The target is an AlpA family phage regulatory protein from Roseobacteraceae: MTEKSVLEHDNRPPYIRERQIEARFGISRGTQYRLRLRGILPSGIRISPRTVIYSEPEIIDAFANLAAEAKG

The starting binder is a nanobody of 124 residues: EVQLVESGGGLVRAGGSLRLSCAASLRVLDNVLTLVGWFRQDPGKEREFVAAILWKTGRTSYPDSVKGRFTISKDNARNAVYLQMNNLKPEDTAVYYCAVIFFNLRTLKEYVYWGQGTQVTVSS

Co-folded model of the target and the binder:
């Protein structure tokens, strides 16, 4: 299964790459790294030596859950 | 300053539907990730998100407990967000809150503005 095939054949294609996270969320790659180190963003799924994919709904969930758990 | 006003709550029989609405004046800001969400809470329990929408793109997410039953949508012209709740169950009974979530991508700080809440009661 190729990277393109995985993304195209998923009838629920919620998986995206870092470039798509930047384009859709406005989060630079450097900021994505910092947020993953803080445990805010998920680590992703490695599907090849050069490719990690991320669940787009899980990224949205991460920010919503952070808000729900804040004591402020 | 963000002011949020929820409406549409009430009493409904199990299997029924309700539509919540939230009016908010929002500005799209550079370097700020903006979400609008619906949350719910029973007394003595933790607050649970039930729907979220990424303000800029309209992309959404839901927890498994409501997926397929609840739908969040927005009306950009009215600065309003809606929660359509279908096939309601007694366990959906809670106070429902609208919230605007700003995540500053430069400072990595989160700011959340909560509405006052609207009661939803689902009777069997």
């Amino acid at each position: 299964m190729t990277e393109k095939s995985v993304l195209e054949h998923d009838n629920r294609p919620p998986y995206i790459r870092e470039r798509q996270i930047e384009a859709r969320f406005g989060i630079s790659r450097g900021t994505q790294y910092r947020l993953r180190l803080r445990g805010i963003l998920p680590s992703g799924i490695r599907i090849s030596p050069r490719t990690v994919i991320y669940s787009e709904p899980e990224i949205i969930d991460a920010f919503a859950n952070l808000a729900a758990e804040a004591k402020g | 300053e963000v002011q949020l006003v929820e409406s549409g709550g009430g009493l409904v029989r199990a299997g029924g539907s309700l539509r919540l609405s939230c009016a908010a004046s929002l500005r799209v800001l550079d370097n700020v990730l903006t979400l609008v969400g619906w949350f719910r809470q029973d007394p003595g329990k933790e607050r649970e998100f039930v729907a979220a929408i990424l303000w800029k793109t309209g992309r959404t997410s839901y927890p498994d407990s409501v997926k397929g039953r609840f739908t969040i949508s927005k009306d950009n012209a009215r600065n309003a967000v809606y929660l359509q709740m279908n096939n309601l169950k007694p366990e959906d009974t809670a106070v429902y809150y609208c919230a605007v979530i700003f995540f500053n991508l430069r400072t990595l700080k989160e700011y959340v503005y909560w509405g006052q809440g609207t009661q939803v009661t689902v009777s069997s």

The site is mostly helical. The target's Phe25, Ile27, Leu35, Ile60, Phe63, Leu66 and Ala67 offer a hydrophobic surface, accompanied by charged residues such as Arg24, Arg38, Glu56 and Asp61. The nanobody covers it with all three CDRs and the framework residues Phe39 and Phe49. Numbering is sequential along each chain and follows no antibody scheme. All structures and effects on binding here are computed by a model, not measured.

The first mutant is p.Arg59Phe, in CDR2. The binder's Arg59 lies against the target's Glu56 and forms a salt bridge with it, while sitting close to the like charge of the target's Arg24. Predicted affinity falls sharply from that of the starting design. The phenylalanine touches both target residues but cannot pair with the carboxylate, and some packing by the binder's Phe49 and Glu110 is lost. The salt bridge is probably worth more than relief from the nearby positive charge.

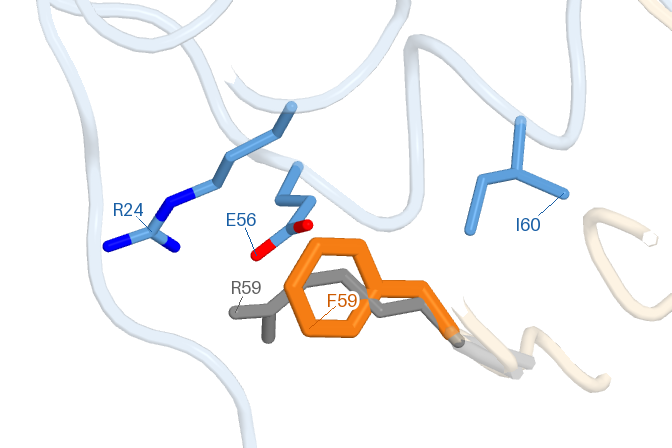
The p.Arg59Phe substitution beside target Arg24, Glu56 and Ile60, with the old side chain gray, the new one orange and target residues blue. In every panel, a dashed line is a polar contact in that particular model; the description keeps to bonds found in a majority of the models.

Next door, p.Thr60Ser removes a methyl group from a CDR2 threonine that only grazes the target's Ile60. This mutant scores above the starting design and becomes the running best, so Ser60 is carried forward. The serine is just as peripheral, and the binder's Leu33 loses touch with the target's Ile27. The contacts do not explain the gain.

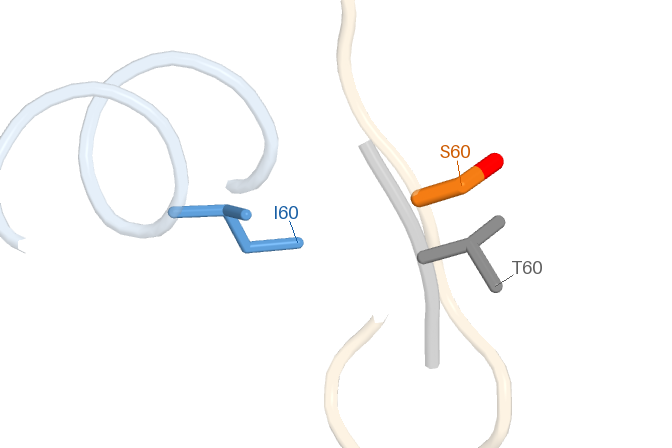
The p.Thr60Ser substitution with target Ile60.

In CDR1, p.Leu35Phe enlarges a binder leucine that rests on the target's Ile60 and Phe63. The mutant scores far below the running best. The model cannot place it on the target with confidence, so there are no new contacts to trust. A rigid aromatic ring may simply need more room than this spot allows.

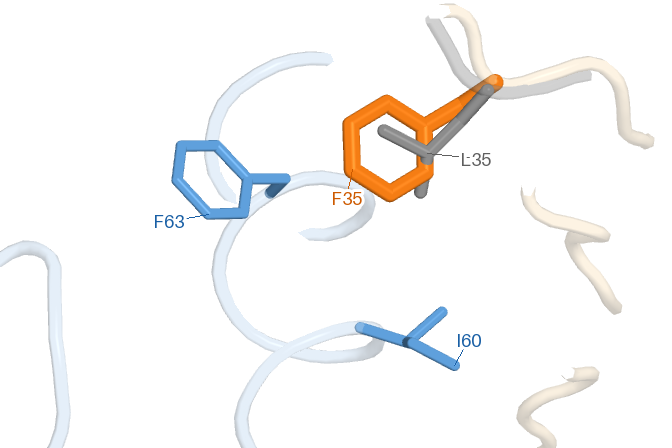
The p.Leu35Phe mutant laid onto the earlier design's pose, with target Ile60 and Phe63.

The substitution p.Leu105Lys puts a charge in CDR3, where the leucine lies across the target's loop residues Gly26 and Ile27. Predicted affinity falls. Lysine reaches the same residues, though the binder's Phe103 loses contact with the target's Leu66. Its methylenes can presumably stand in for part of the leucine, but its amino group finds no partner to offset the cost of sitting by a nonpolar patch.

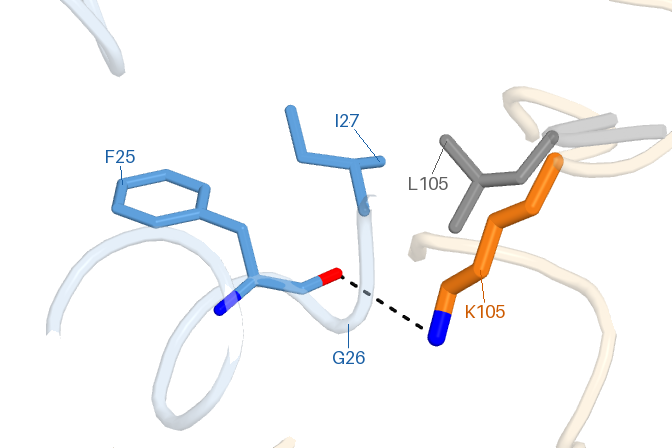
The p.Leu105Lys substitution with target Phe25, Gly26 and Ile27.

With p.Arg59Tyr, the CDR2 arginine gives way to a ring bearing a hydroxyl. In the running best, Arg59 still forms its salt bridge with the target's Glu56, and its like-charged neighbour is now the target's Arg12, which it touches. This mutant lands far below the running best. Tyrosine lies against Arg12 and Glu56, but the salt bridge is gone, and a neutral hydroxyl appears to be no replacement for it.

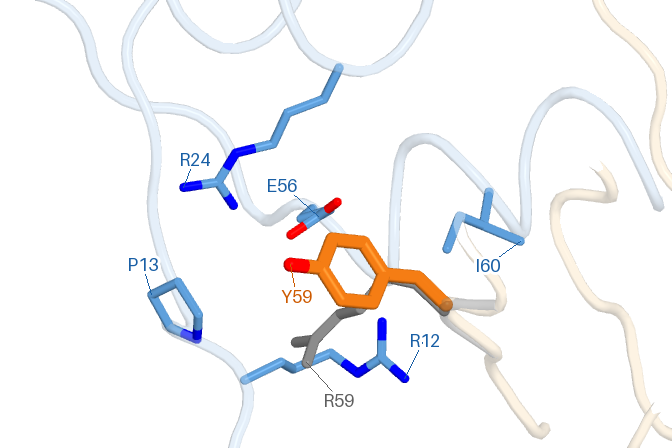
The p.Arg59Tyr substitution with target Arg12, Pro13, Arg24, Glu56 and Ile60.

The mutant p.Leu35Val shortens the CDR1 side chain that contacts the target's Ile60 and Phe63. Predicted affinity is essentially unchanged, and leucine is retained. Valine gives up those partners for the target's Ala64. Elsewhere the binder's Leu33 regains the target's Ile27 and its Trp114 reaches the target's Ala67, while Phe49 and Glu110 shed some packing. These shifts may roughly cancel, and the position seems to accept a smaller side chain more readily than a larger one.

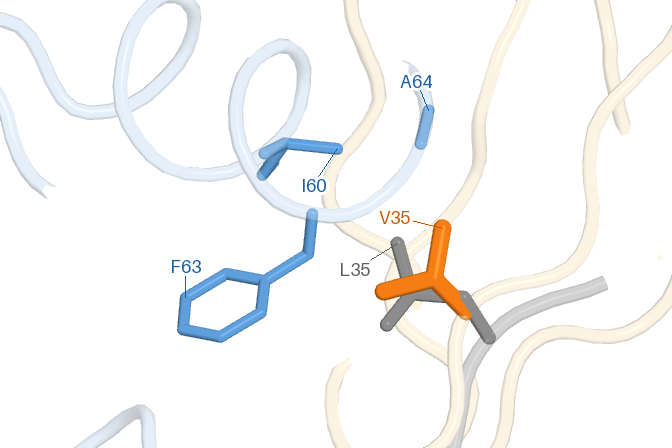
The p.Leu35Val substitution with target Ile60, Phe63 and Ala64.

In p.Phe103Met, a flexible chain replaces a CDR3 ring that sits among the target's Leu35, Phe63 and Leu66. The result is a steep fall in predicted affinity. Methionine still meets the target's Leu35 and Phe63 but misses Leu66. It is hydrophobic too, so the likely deficit is shape: a thin chain cannot supply the broad, rigid face of a phenyl ring.

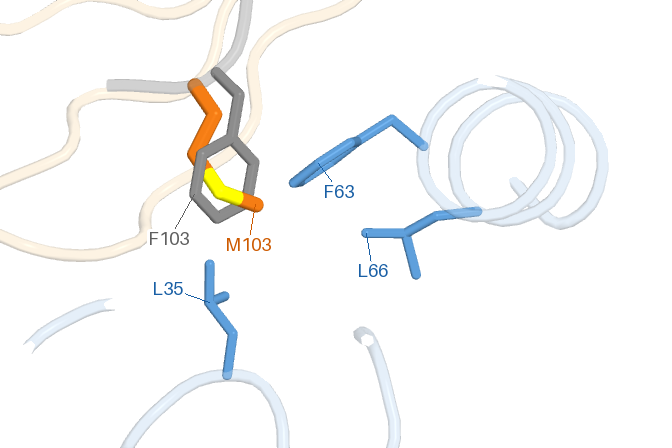
The p.Phe103Met substitution with target Leu35, Phe63 and Leu66.

Nearby in CDR3, p.Ile101Phe adds bulk to a residue whose only partner is the target's Ala67. The mutant scores about level with the running best and is not kept. The ring extends to the target's Phe63 and Leu66, and the binder's Val112 and Trp114 pick up the target's Ala70 and Gly72, respectively, while its Glu110 loses Ala67. There seems to be room here, but wider contact does not by itself bring a predicted gain.

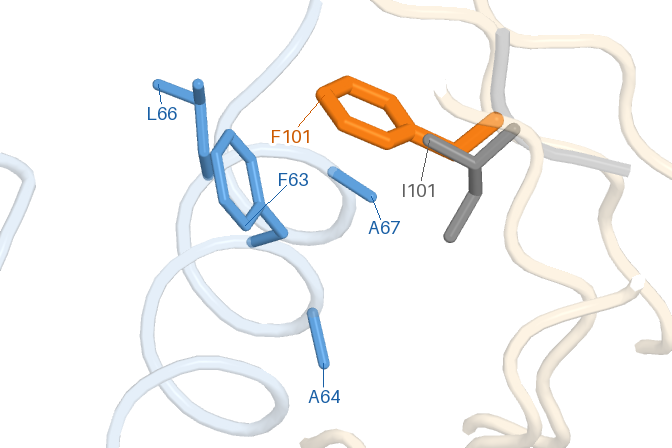
The p.Ile101Phe substitution with target Phe63, Ala64, Leu66 and Ala67.

The substitution p.Leu105Gly strips away the side chain that covers the target's Gly26 and Ile27. Predicted affinity drops a long way. Glycine makes only glancing contact with the target's Gly26, Ile27, Ser28 and Thr31, although the binder's Leu108 now reaches Thr31. Lost hydrophobic packing is the likely cause, perhaps compounded by a more flexible CDR3.

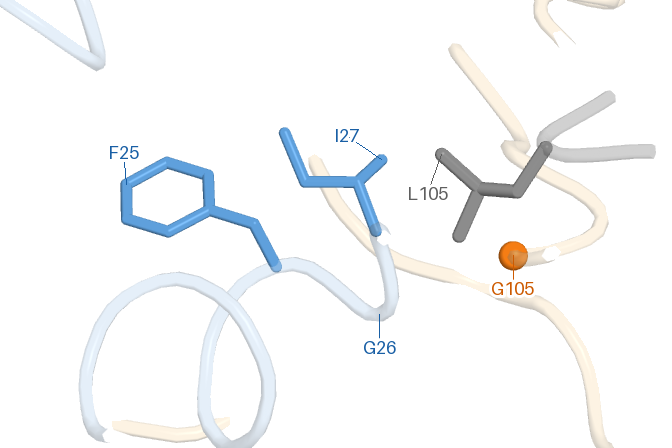
The p.Leu105Gly substitution with target Phe25, Gly26 and Ile27.

At the same position, p.Leu105Trp offers the target's Gly26 and Ile27 an indole in place of leucine. It scores far below the running best, and no reliable binding mode emerges. Taken with the lysine and glycine mutants, this suggests that the loop suits a nonpolar side chain of moderate size, with tryptophan too large to settle against it.

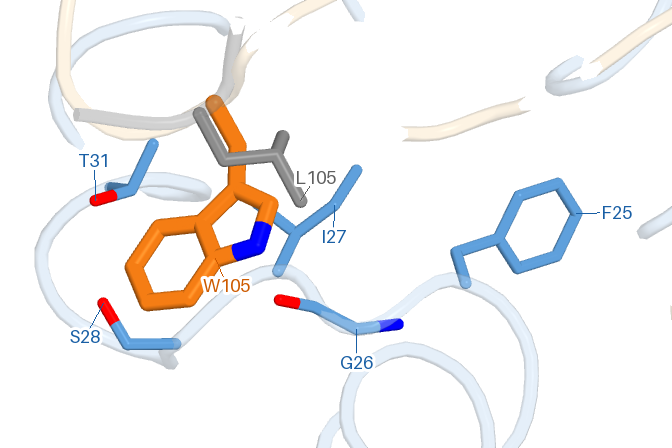
The p.Leu105Trp substitution with target Phe25, Gly26, Ile27, Ser28 and Thr31.

Back in CDR2, p.Ser61Asp alters a serine that fits against the target's Pro57 and Ile60 and hydrogen-bonds to both the Pro57 backbone and the target's Asp61. Predicted affinity falls heavily, and the modelled complex is too uncertain to read. A charged aspartate cannot donate a hydrogen bond as the hydroxyl does, and it would face the target's own carboxylate. Either could account for the loss.

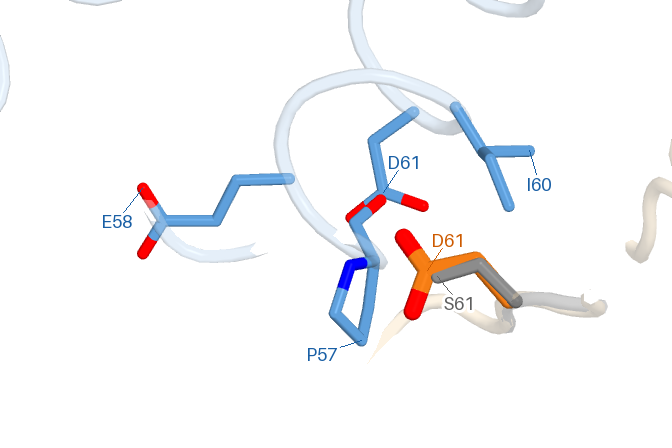
The p.Ser61Asp mutant laid onto the earlier design's pose, with target Pro57, Glu58, Ile60 and Asp61.

The mutant p.Arg59Lys keeps the positive charge on the binder residue that pairs with the target's Glu56 and touches its Arg12. It scores far below the running best, with no dependable placement on the target. Charge alone is apparently insufficient. Since phenylalanine and tyrosine also fare badly, the site may depend on arginine's reach and its flat guanidinium group, which can hydrogen-bond to a carboxylate in ways lysine cannot.

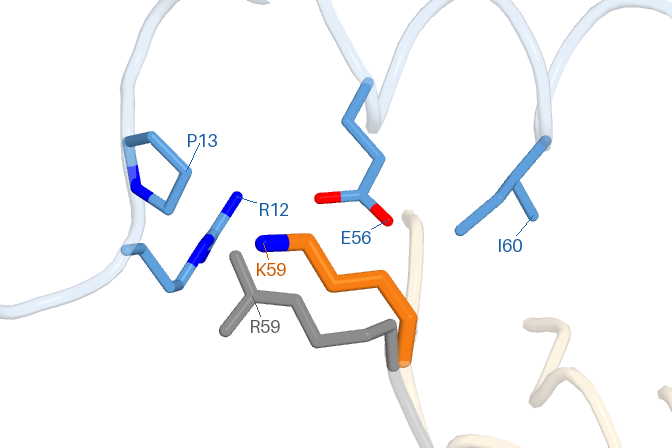
The p.Arg59Lys mutant laid onto the earlier design's pose, with target Arg12, Pro13, Glu56 and Ile60.

With p.Phe103Ile, a branched aliphatic residue takes the place of the ring contacting the target's Leu35, Phe63 and Leu66. Predicted affinity is much lower. The model does not settle on a trustworthy complex, so the reason is tentative, but isoleucine is shorter and probably cannot span these target side chains.

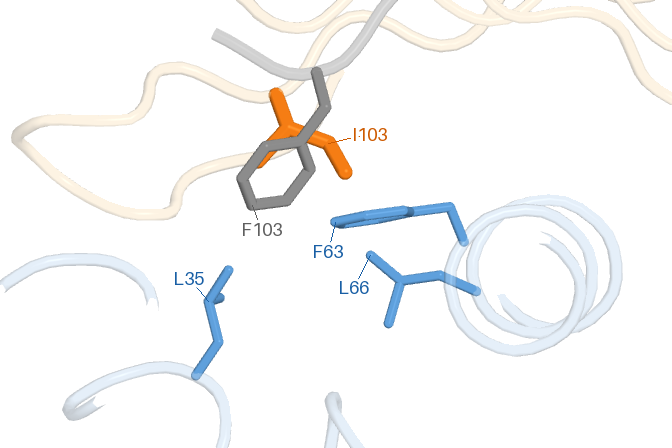
The p.Phe103Ile substitution with target Leu35, Phe63 and Leu66.

In CDR1, p.Leu33Ile moves the branch point of a side chain that lies against the target's Phe25 and Phe63. The mutant scores below the running best. Isoleucine keeps Phe63 but trades Phe25 for the target's Ile27, and the binder's Glu110 comes away from the target's Leu66 and Ala67. Leucine's shape may fit the two aromatic rings better, although the shifts elsewhere could also contribute.

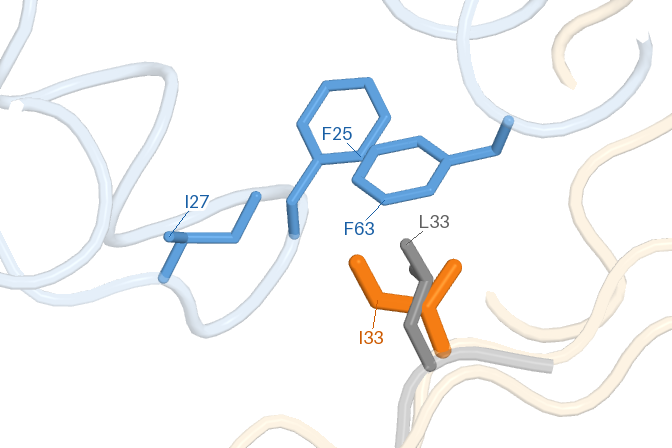
The p.Leu33Ile substitution with target Phe25, Ile27 and Phe63.

The substitution p.Ser61Trp brings a large ring system to where the binder's serine hydrogen-bonds with the target's Pro57 backbone and Asp61. Predicted affinity plunges, and the model gives no credible arrangement of the two chains. Serine already lies close against this target helix, so an indole would probably push the surfaces apart as well as remove the hydroxyl.

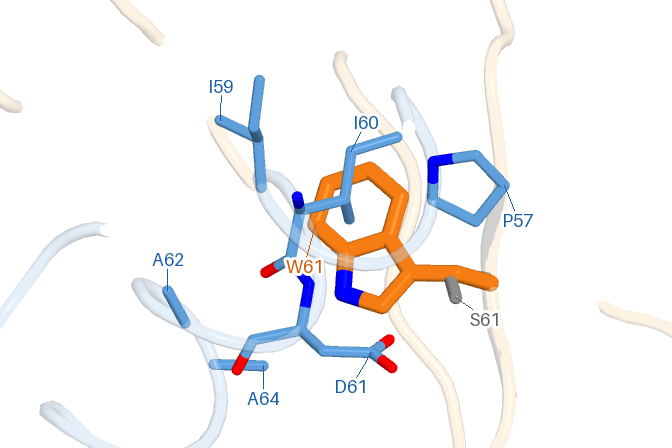
The p.Ser61Trp mutant laid onto the earlier design's pose, with target Pro57, Ile59, Ile60, Asp61, Ala62 and Ala64.

In p.Phe103Val, the CDR3 ring that meets the target's Leu35, Phe63 and Leu66 shrinks to a short, branched group. This mutant falls far below the running best, and its position on the target is uncertain. Methionine, isoleucine and valine are all hydrophobic and all lose heavily, which points to a need for phenylalanine's size and flat shape.

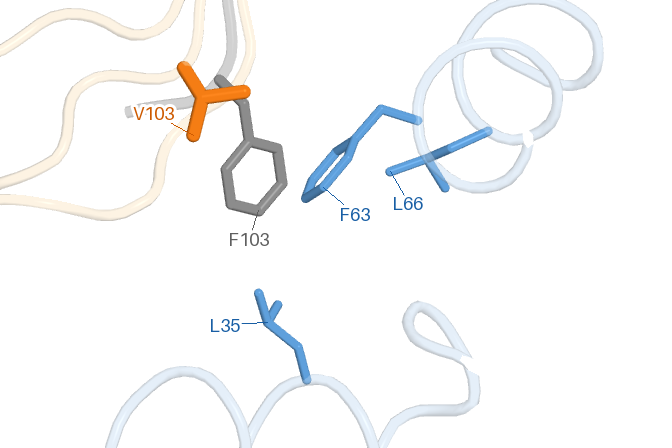
The p.Phe103Val mutant laid onto the earlier design's pose, with target Leu35, Phe63 and Leu66.

Further along CDR3, p.Glu110Leu removes the charge from a residue lying against the target's Leu66 and Ala67. Predicted affinity rises, and this mutant becomes the running best, carrying Leu110 together with Ser60. The leucine contacts Leu66 alone, so the gain does not come from reaching more of the target. More likely, a nonpolar side chain suits this neighbour better than a carboxylate, which must shed water there without gaining a salt bridge.

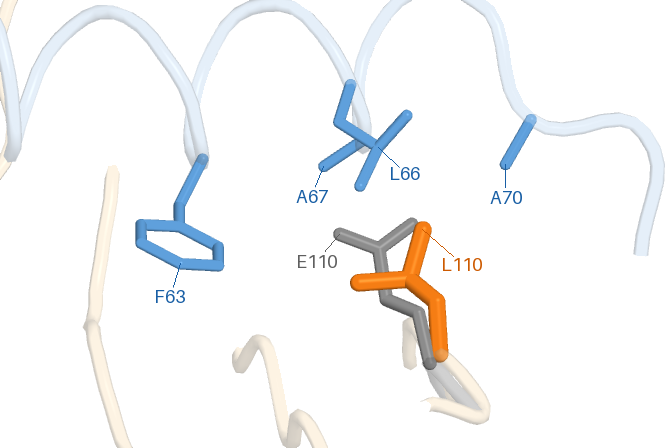
The p.Glu110Leu substitution with target Phe63, Leu66, Ala67 and Ala70.

The mutant p.Ser61His places a polar ring at the CDR2 serine that touches the target's Pro57 and Ile60 and hydrogen-bonds to the Pro57 backbone and Asp61. It scores far below the new running best. Histidine keeps a hydrogen bond to the target's Asp61 but loses the one to the backbone. The binder's Leu35 also parts from the target's Ile60, and its Phe49 from the target's Asp61 and Asn65. The ring seems to wedge the neighbouring surfaces apart, consistent with aspartate and tryptophan also being poor fits.

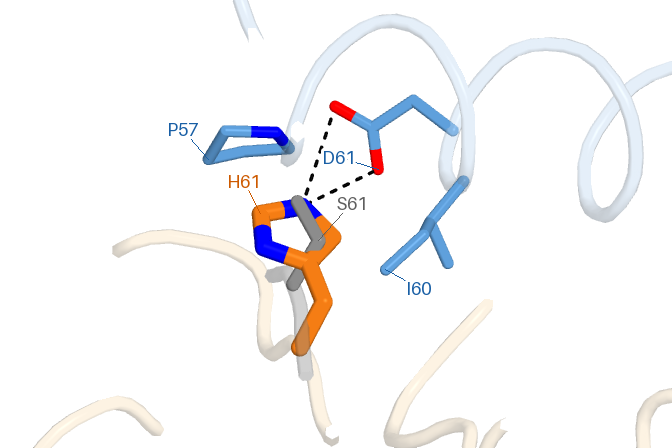
The p.Ser61His substitution with target Pro57, Ile60 and Asp61.

With p.Ser60Asp, a negative charge goes onto the binder residue that just brushes the target's Ile60. Predicted affinity holds about steady, and serine stays. The aspartate is equally marginal to the interface, which is probably why a substitution so costly one residue along is tolerated here.

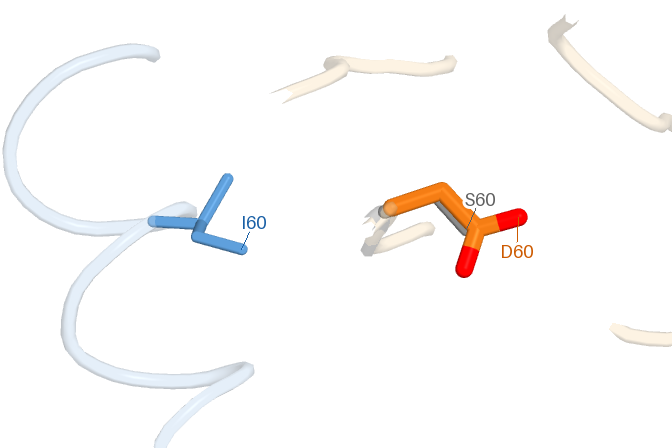
The p.Ser60Asp substitution with target Ile60.

The best design overall combines p.Thr60Ser and p.Glu110Leu. It scores far above the starting nanobody, and its interface is predicted with confidence.

Its sequence is: EVQLVESGGGLVRAGGSLRLSCAASLRVLDNVLTLVGWFRQDPGKEREFVAAILWKTGRSSYPDSVKGRFTISKDNARNAVYLQMNNLKPEDTAVYYCAVIFFNLRTLKLYVYWGQGTQVTVSS

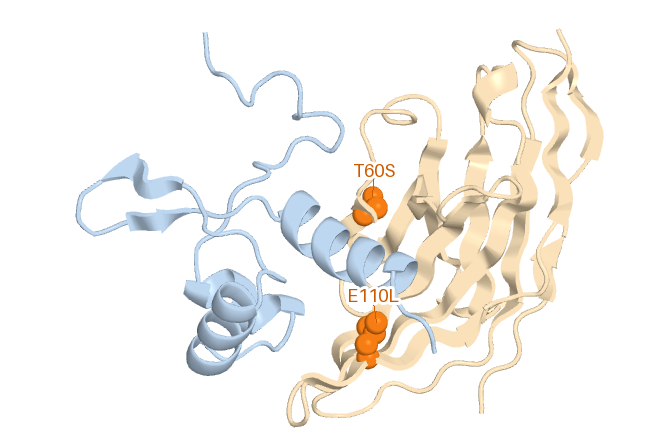
The whole final complex, with the target pale blue, the binder pale orange and the side chains that differ from the start shown as orange spheres.

For this target, the predictions favor well-fitted hydrophobic side chains from CDR1 and CDR3, alongside precise polar contacts from CDR2. Binder position 103 does best with phenylalanine against the target's Leu35 and Phe63, and smaller nonpolar residues should be avoided there. Leucine is preferred at binder position 33 against the target's Phe25 and Phe63, and at 105 against its Gly26 and Ile27, where lysine, glycine and tryptophan all lower predicted affinity. Binder position 110 favors leucine over glutamate beside the target's Leu66.

In CDR2, the predictions favor keeping Arg59 for its salt bridge to the target's Glu56, as even lysine is a poor substitute. They also favor the small hydroxyl of Ser61 against the target's Pro57 backbone and Asp61, with acidic or bulky residues to be avoided. There is more freedom elsewhere in the binder: position 35 takes leucine or valine but not phenylalanine, 101 takes isoleucine or phenylalanine, and the peripheral position 60 does better with serine than threonine and tolerates aspartate.